Minibinder variants against TusB from Bowmanella denitrificans

The starting design was a 67-residue minibinder modelled on the sulfurtransferase complex subunit TusB. All structures and binding outcomes below are computational estimates, and none was measured.

Target sequence: MILHLLRSSPFTTLDIGQSLALMDQDDGLLLMQDAVYAIQGQGQSWFEQLQQRQGIYILKEDMQARGLSHCPGFIEQVDYSKFVTLTLTFDQVVTW

Starting binder: HPPFVFNLSDEELVDFARDYLNERFGGKVTFTKKIIRAAIILFKFADEENIEELFDILEEIVEELNQ

The binder met TusB mainly through its second and third helices. On helix 3, Leu54, Ile57, Leu58 and Ile61 lined the target helix running from Tyr80 to Leu88, while the binder's Asn50 and Glu53 sat against that tyrosine. On helix 2, Lys34 and Ala38 touched target Leu88, and Arg37 hydrogen-bonded to the target backbone at Thr87, Phe90 and Asp91. Binder Ile41, Leu42 and Phe45 continued the nonpolar face, and Phe4, in the N-terminal loop, rested on target Thr95. Each variant was made from the best design so far, called the reference, and compared with it.

1. Leu58→Val was computed to be strongly unfavorable. In helix 3, Leu58 had rested against target Val84, and with valine the complex could not be modelled reliably. Valine is shorter and its β-branch suits helices less well, so lost reach or a less stable helix may have been responsible. The starting design remained the reference.

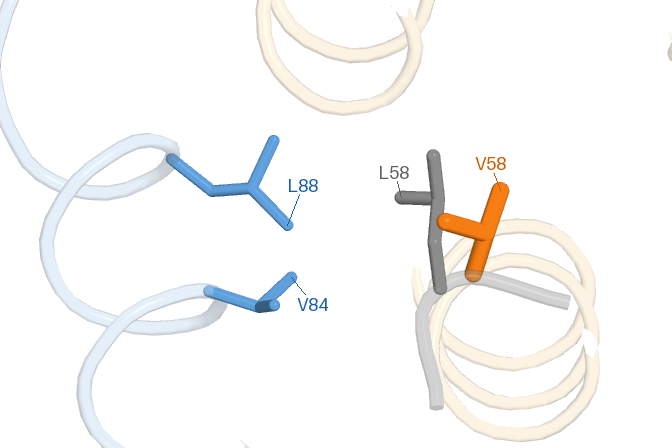
Leu58→Val near target Val84 and Leu88, with the old side chain in gray, the new one in orange and target residues in blue. Throughout, dashed lines are the polar contacts of just the one model drawn; the description keeps to bonds found in a majority of the models.

2. With Ala38→Gln, the variant was expected to be a much weaker binder. The alanine's methyl group, on helix 2, had touched target Leu88. No dependable placement emerged with glutamine, whose long polar side chain was plausibly a poor fit for this close, nonpolar contact. Alanine stayed.

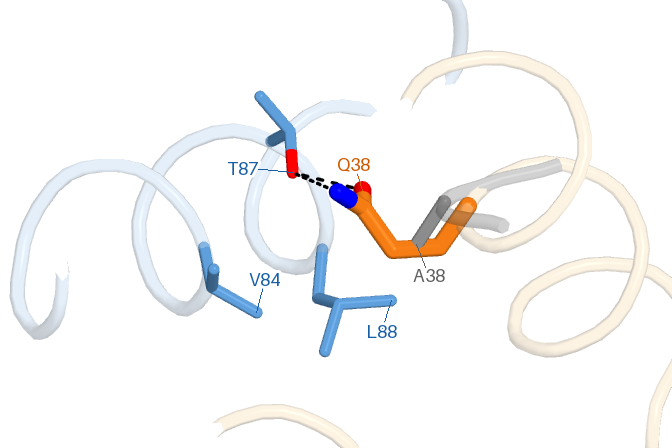
Ala38→Gln beside target Val84, Thr87 and Leu88.

3. Ala38→Leu was also computed to be highly unfavorable, and was dropped. Leucine matched the nonpolar character of target Leu88, yet the binder's position was again uncertain. That polar and nonpolar replacements fared alike suggested a shortage of room at position 38.

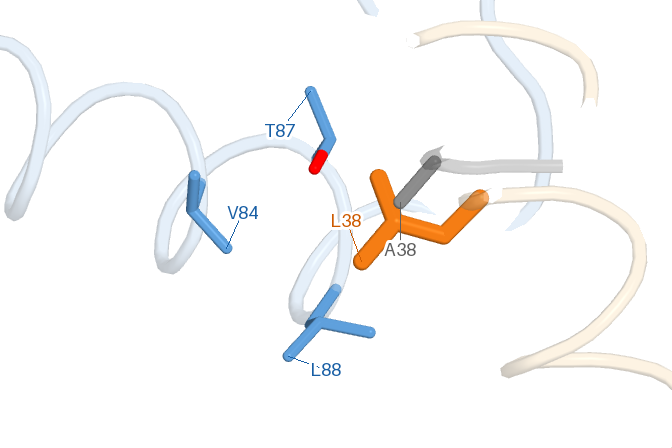
Ala38→Leu beside target Val84, Thr87 and Leu88.

4. Pro2→Ala/Pro3→Ala/Ala38→Leu gave a variant expected to bind far more weakly. Both prolines had grazed target Trp96, and Pro3 also Thr95, but the variant yielded no trustworthy complex to compare. Leu38 alone had done the same, so little could be learned about the prolines. None of these replacements was kept.

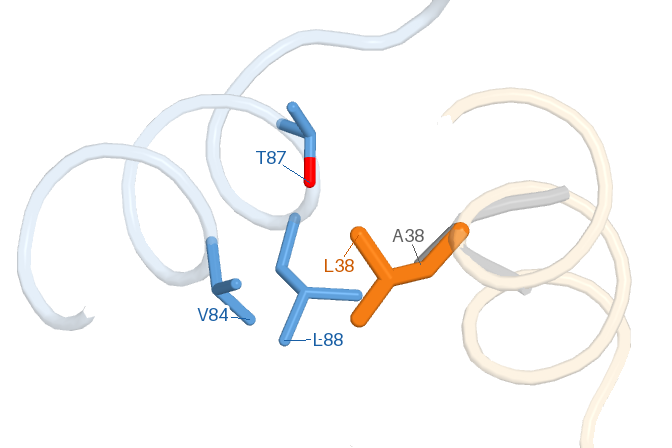
Ala38→Leu in the three-replacement variant, with target Val84, Thr87 and Leu88.

5. Phe45→Val was computed to be strongly favorable. The helix 2 phenylalanine had contacted target Leu5, Arg7, Met32 and Thr95. Valine kept Arg7, Met32 and the backbone hydrogen bond to target Gln33, gave up Leu5 and Thr95, and reached Phe83. Binder Arg37 also stopped touching target Val93. A compact nonpolar side chain may have let the helix seat better than the bulky ring did. This variant became the reference.

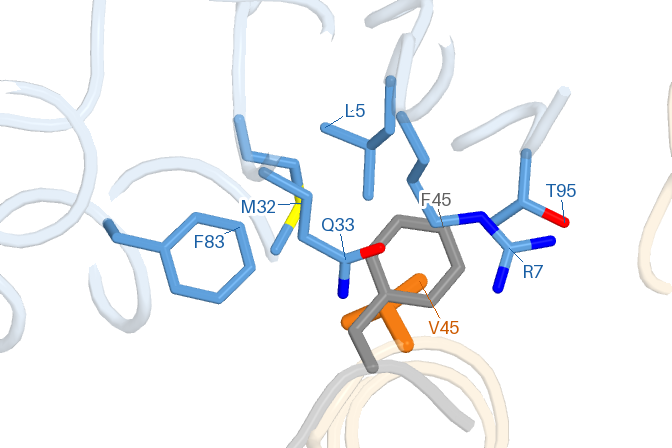
Phe45→Val among target Leu5, Arg7, Met32, Gln33, Phe83 and Thr95.

6. Phe4→Val was computed to be roughly neutral. In the new reference, Phe4 no longer held a consistent contact with TusB, and valine formed none either, which fitted the lack of effect. The reference was unchanged.

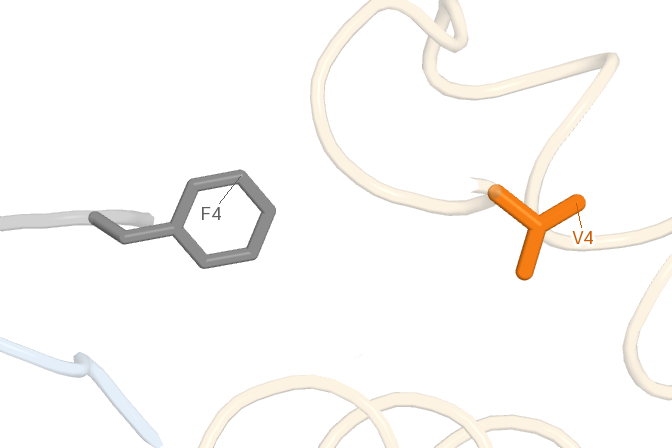
Phe4→Val with the earlier binder laid onto the new pose and no target residue near enough to draw.

7. The Phe6→Trp/Glu53→His/Leu54→Lys variant was expected to be a far weaker binder and was set aside. Phe6 had made no lasting target contact, whereas on helix 3 Glu53 had leaned on target Tyr80, and Leu54 on both Tyr80 and Phe83. The variant's binding position was unresolved. Placing a charged lysine against these aromatic rings was a plausible cause, though no replacement was tested alone.

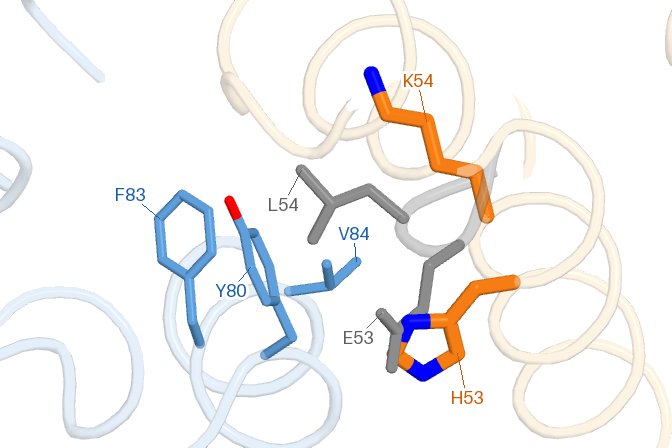
Leu54→Lys and Glu53→His near target Tyr80, Phe83 and Val84.

8. For Ile41→Asn, the computed effect was strongly unfavorable. In helix 2, the isoleucine had touched target Thr87 and Val93. Asparagine kept only Val93, and binder Arg37 lost its hydrogen bond to the Thr87 backbone. A polar amide against a nonpolar valine probably gave up water without adequate compensation. Isoleucine was retained.

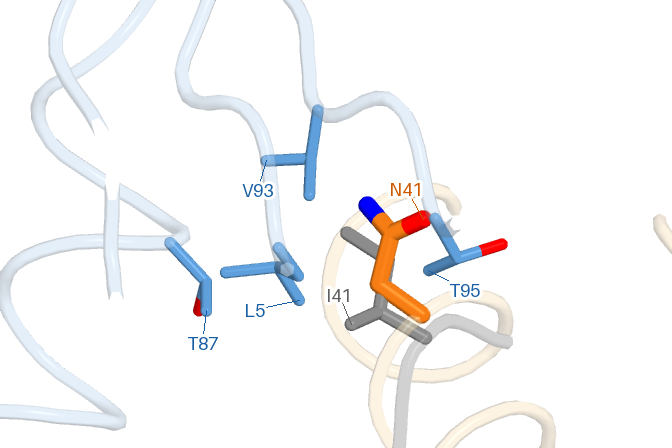
Ile41→Asn near target Leu5, Thr87, Val93 and Thr95.

9. Val45→Glu was expected to make a much weaker binder. Valine had nestled against target Arg7, Met32 and Phe83, but glutamate gave no reliable model of the complex. Although the arginine offered a possible charge partner, burying a carboxylate beside methionine and phenylalanine probably cost more than pairing could repay. Val45 stayed.

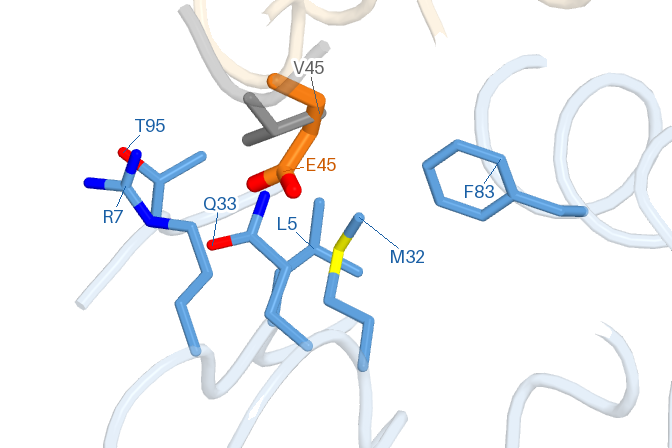
Val45→Glu with the variant laid onto the earlier design's pose, showing target Leu5, Arg7, Met32, Gln33, Phe83 and Thr95.

10. Pro3→Ser left the expected binding essentially unchanged. Neither residue engaged TusB consistently from the N-terminal loop, so there was little for the replacement to disturb. It was not carried forward.

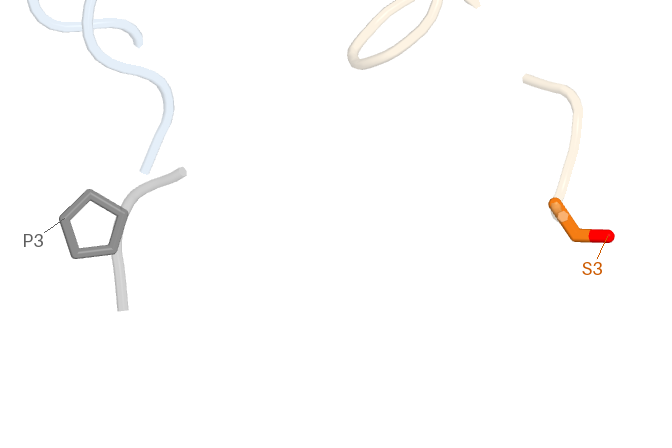
Pro3→Ser with the earlier binder laid onto the new pose and no target residue within drawing range.

11. His1→Gly/Phe4→Val/Ile41→Val was computed to be favorable. The N-terminal loop now engaged TusB: the Gly1 backbone hydrogen-bonded to target Asp15, and Val4 formed a backbone-to-backbone hydrogen bond with target Thr95. Val41 kept target Val93 but lost Thr87, and binder Arg37 lost its bonds to the Thr87 and Phe90 backbones. The loop's gains may have outweighed these losses, but no single replacement could be credited, and Val4 alone had been neutral. Since Val41 shared the Thr87 losses seen with Asn41, polarity seemed the better explanation for variant 8. All three replacements entered the reference.

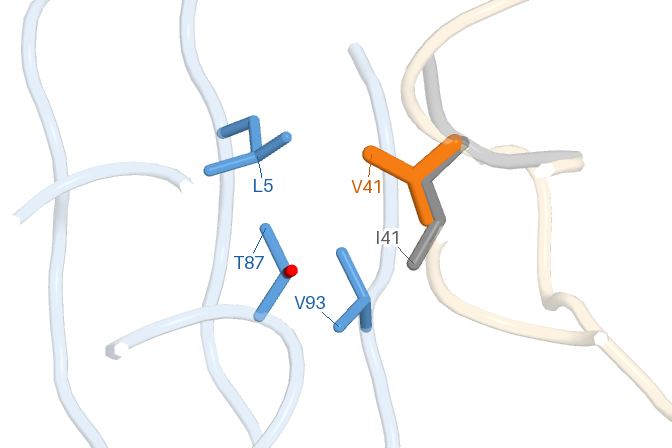
Ile41→Val near target Leu5, Thr87 and Val93.

12. With Gly1→Lys, a weaker binder was expected. Lysine lay against target Asp15 and formed a salt bridge in place of glycine's backbone hydrogen bond. However, binder Pro3 left target Trp96, and Val4 lost its backbone bond to target Thr95. The charge pair apparently came at the price of the loop's seating along the target strand. Glycine was kept.

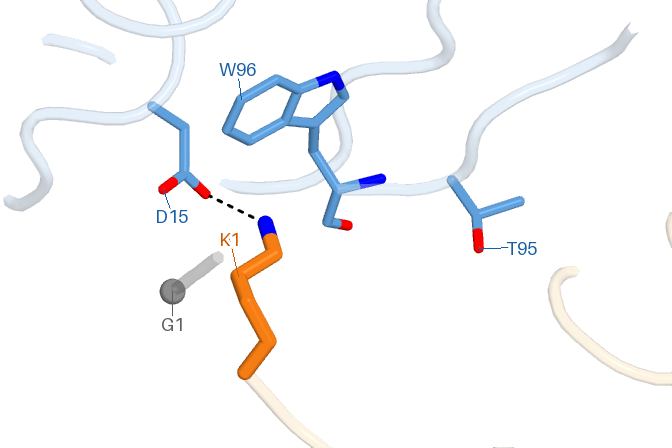
Gly1→Lys with target Asp15, Thr95 and Trp96.

13. Phe6→Ile produced a variant expected to be a stronger binder. By this stage the loop phenylalanine touched target Val93. Isoleucine contacted both Val93 and Thr95 and added a backbone-to-backbone hydrogen bond with Val93. Its β-branched shape favors an extended backbone, which probably helped the loop pair with the target strand. On helix 2, Ile35 reached target Leu88, and Arg37 regained its bonds to the Thr87 and Phe90 backbones. This became the reference.

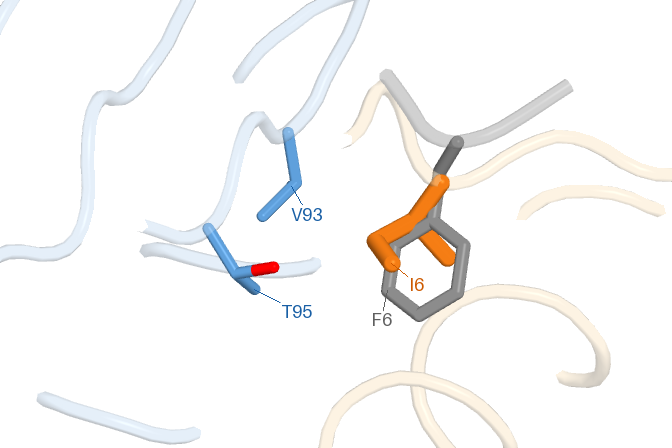
Phe6→Ile against target Val93 and Thr95.

14. Lys33→Pro/Ala38→Ser/Leu42→Phe, all in helix 2, was computed to be strongly unfavorable. Position 33 stayed clear of TusB. Ser38 traded contact with target Leu88 for a hydrogen bond to Thr87, and Phe42 pressed on target Phe83 and Val84, which leucine had only brushed. Binder Arg37 gained target Val93 and Leu58 gained Leu88, while Ile35 lost Leu88. The added contacts did not explain the outcome; helix strain from proline, crowding by phenylalanine or the polar serine could each have contributed. The reference stood.

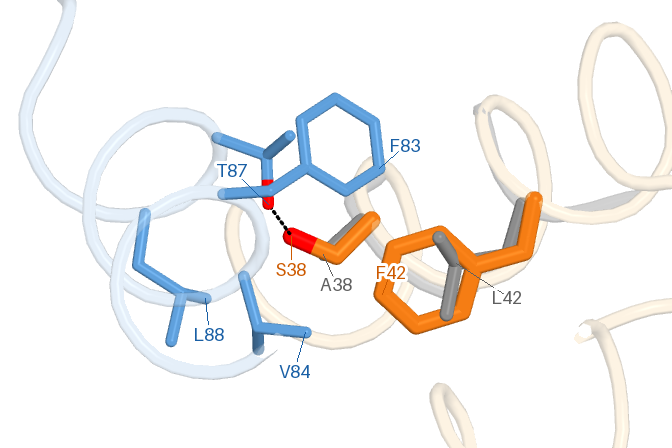
Leu42→Phe and Ala38→Ser near target Phe83, Val84, Thr87 and Leu88.

15. Phe16→Tyr/Ala38→Ser/Ile51→Ala was expected to give a far weaker binder and was not adopted. Positions 16 and 51, in helices 1 and 3, had no regular target contact before or after. Ser38 bonded to target Thr87 and this time kept Leu88, but binder Ile35 again lost Leu88. Serine was common to this variant and the last, which cast suspicion on it, although the other replacements could have disturbed the binder's own fold.

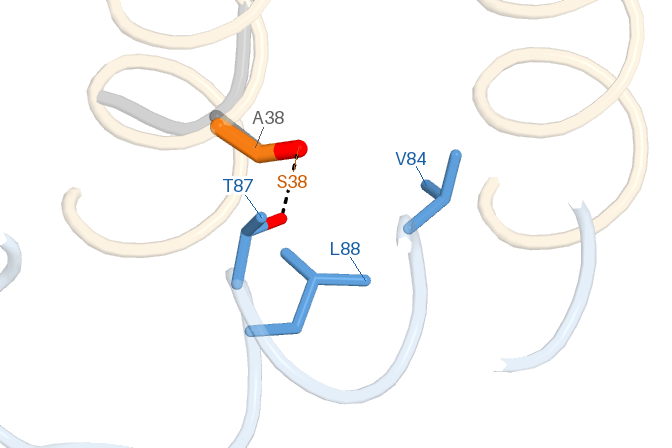
Ala38→Ser beside target Val84, Thr87 and Leu88.

16. The computed effect of Pro3→Leu/Val5→Ile/Val45→Ala was highly unfavorable. Leu3 lost the proline's contact with target Trp96, and Ile5 lost the valine's light touch on target Gln92, Val93 and Val94. The backbone hydrogen bonds from binder Gly1, Val4 and Ile6 also disappeared. Ala45 kept target Met32 and the bond to Gln33 but no longer reached Arg7 or Phe83. Either the released loop or the underfilled site at 45 could have been responsible. The reference was retained.

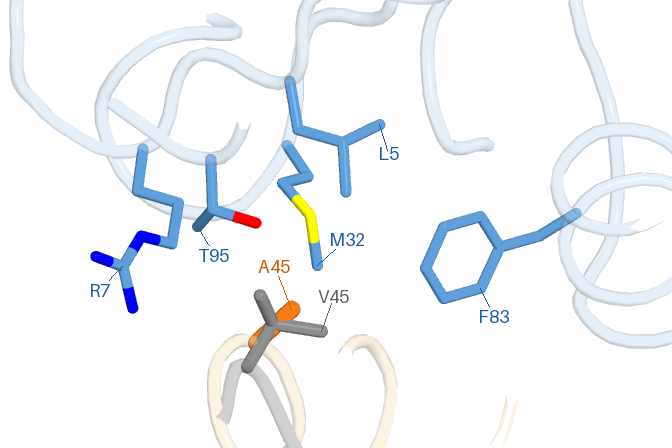
Val45→Ala among target Leu5, Arg7, Met32, Phe83 and Thr95.

17. Gly26→Lys made no appreciable difference to the computed binding. This loop position lay away from TusB with either residue. Binder Ile35 lost its contact with target Leu88, suggesting that this loss alone did not explain variants 14 and 15. Glycine stayed.

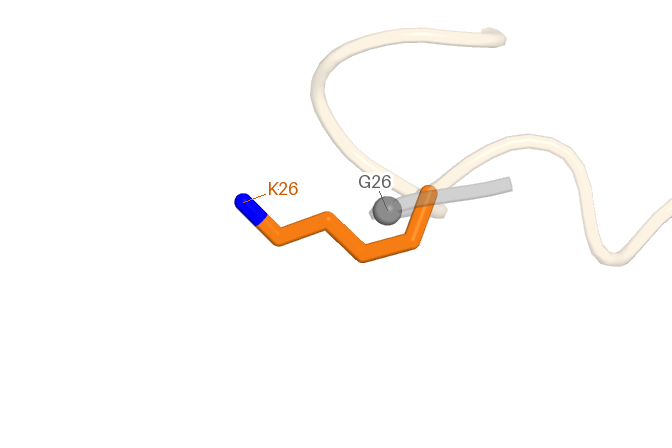
Gly26→Lys, with no target residue close enough to draw.

The best design was variant 13, carrying His1→Gly/Phe4→Val/Phe6→Ile/Ile41→Val/Phe45→Val. Its interface was modelled with confidence, and it was expected to be a much stronger binder than the starting design.

Final binder: GPPVVINLSDEELVDFARDYLNERFGGKVTFTKKIIRAAIVLFKVADEENIEELFDILEEIVEELNQ

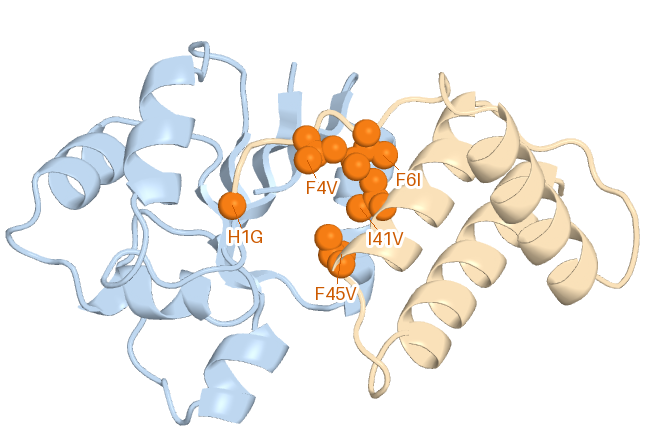
The final complex, with the target in pale blue, the binder in pale orange and side chains that differ from the start as orange spheres.

The predictions favored a binder that covered the TusB helix at Tyr80, Phe83, Val84 and Leu88 with nonpolar side chains, supplied by Leu54, Ile57, Leu58 and Ile61, with alanine at the close approach of position 38. Position 45 did best with a compact valine against target Arg7, Met32 and Phe83, and position 41 suited a nonpolar residue against target Val93. Polar anchors accompanied this face: binder Asn50 bonded to target Tyr80, Arg37 to the backbone at Thr87, Phe90 and Asp91, and the Lys44 backbone to Arg7. The predictions also favored an N-terminal loop paired with the target strand, with glycine at 1 near Asp15, Pro3 on Trp96, and β-branched Val4 and Ile6 making backbone bonds to Thr95 and Val93.

They disfavored larger residues at 38, valine at 58, asparagine at 41, phenylalanine or glutamate at 45, and a salt bridge from position 1 that came with a loosened loop. Ser38, Ala45 and Lys54 were suspect too, though seen only in combinations. Across these models, fit and backbone pairing appeared to matter more than added bulk or charge.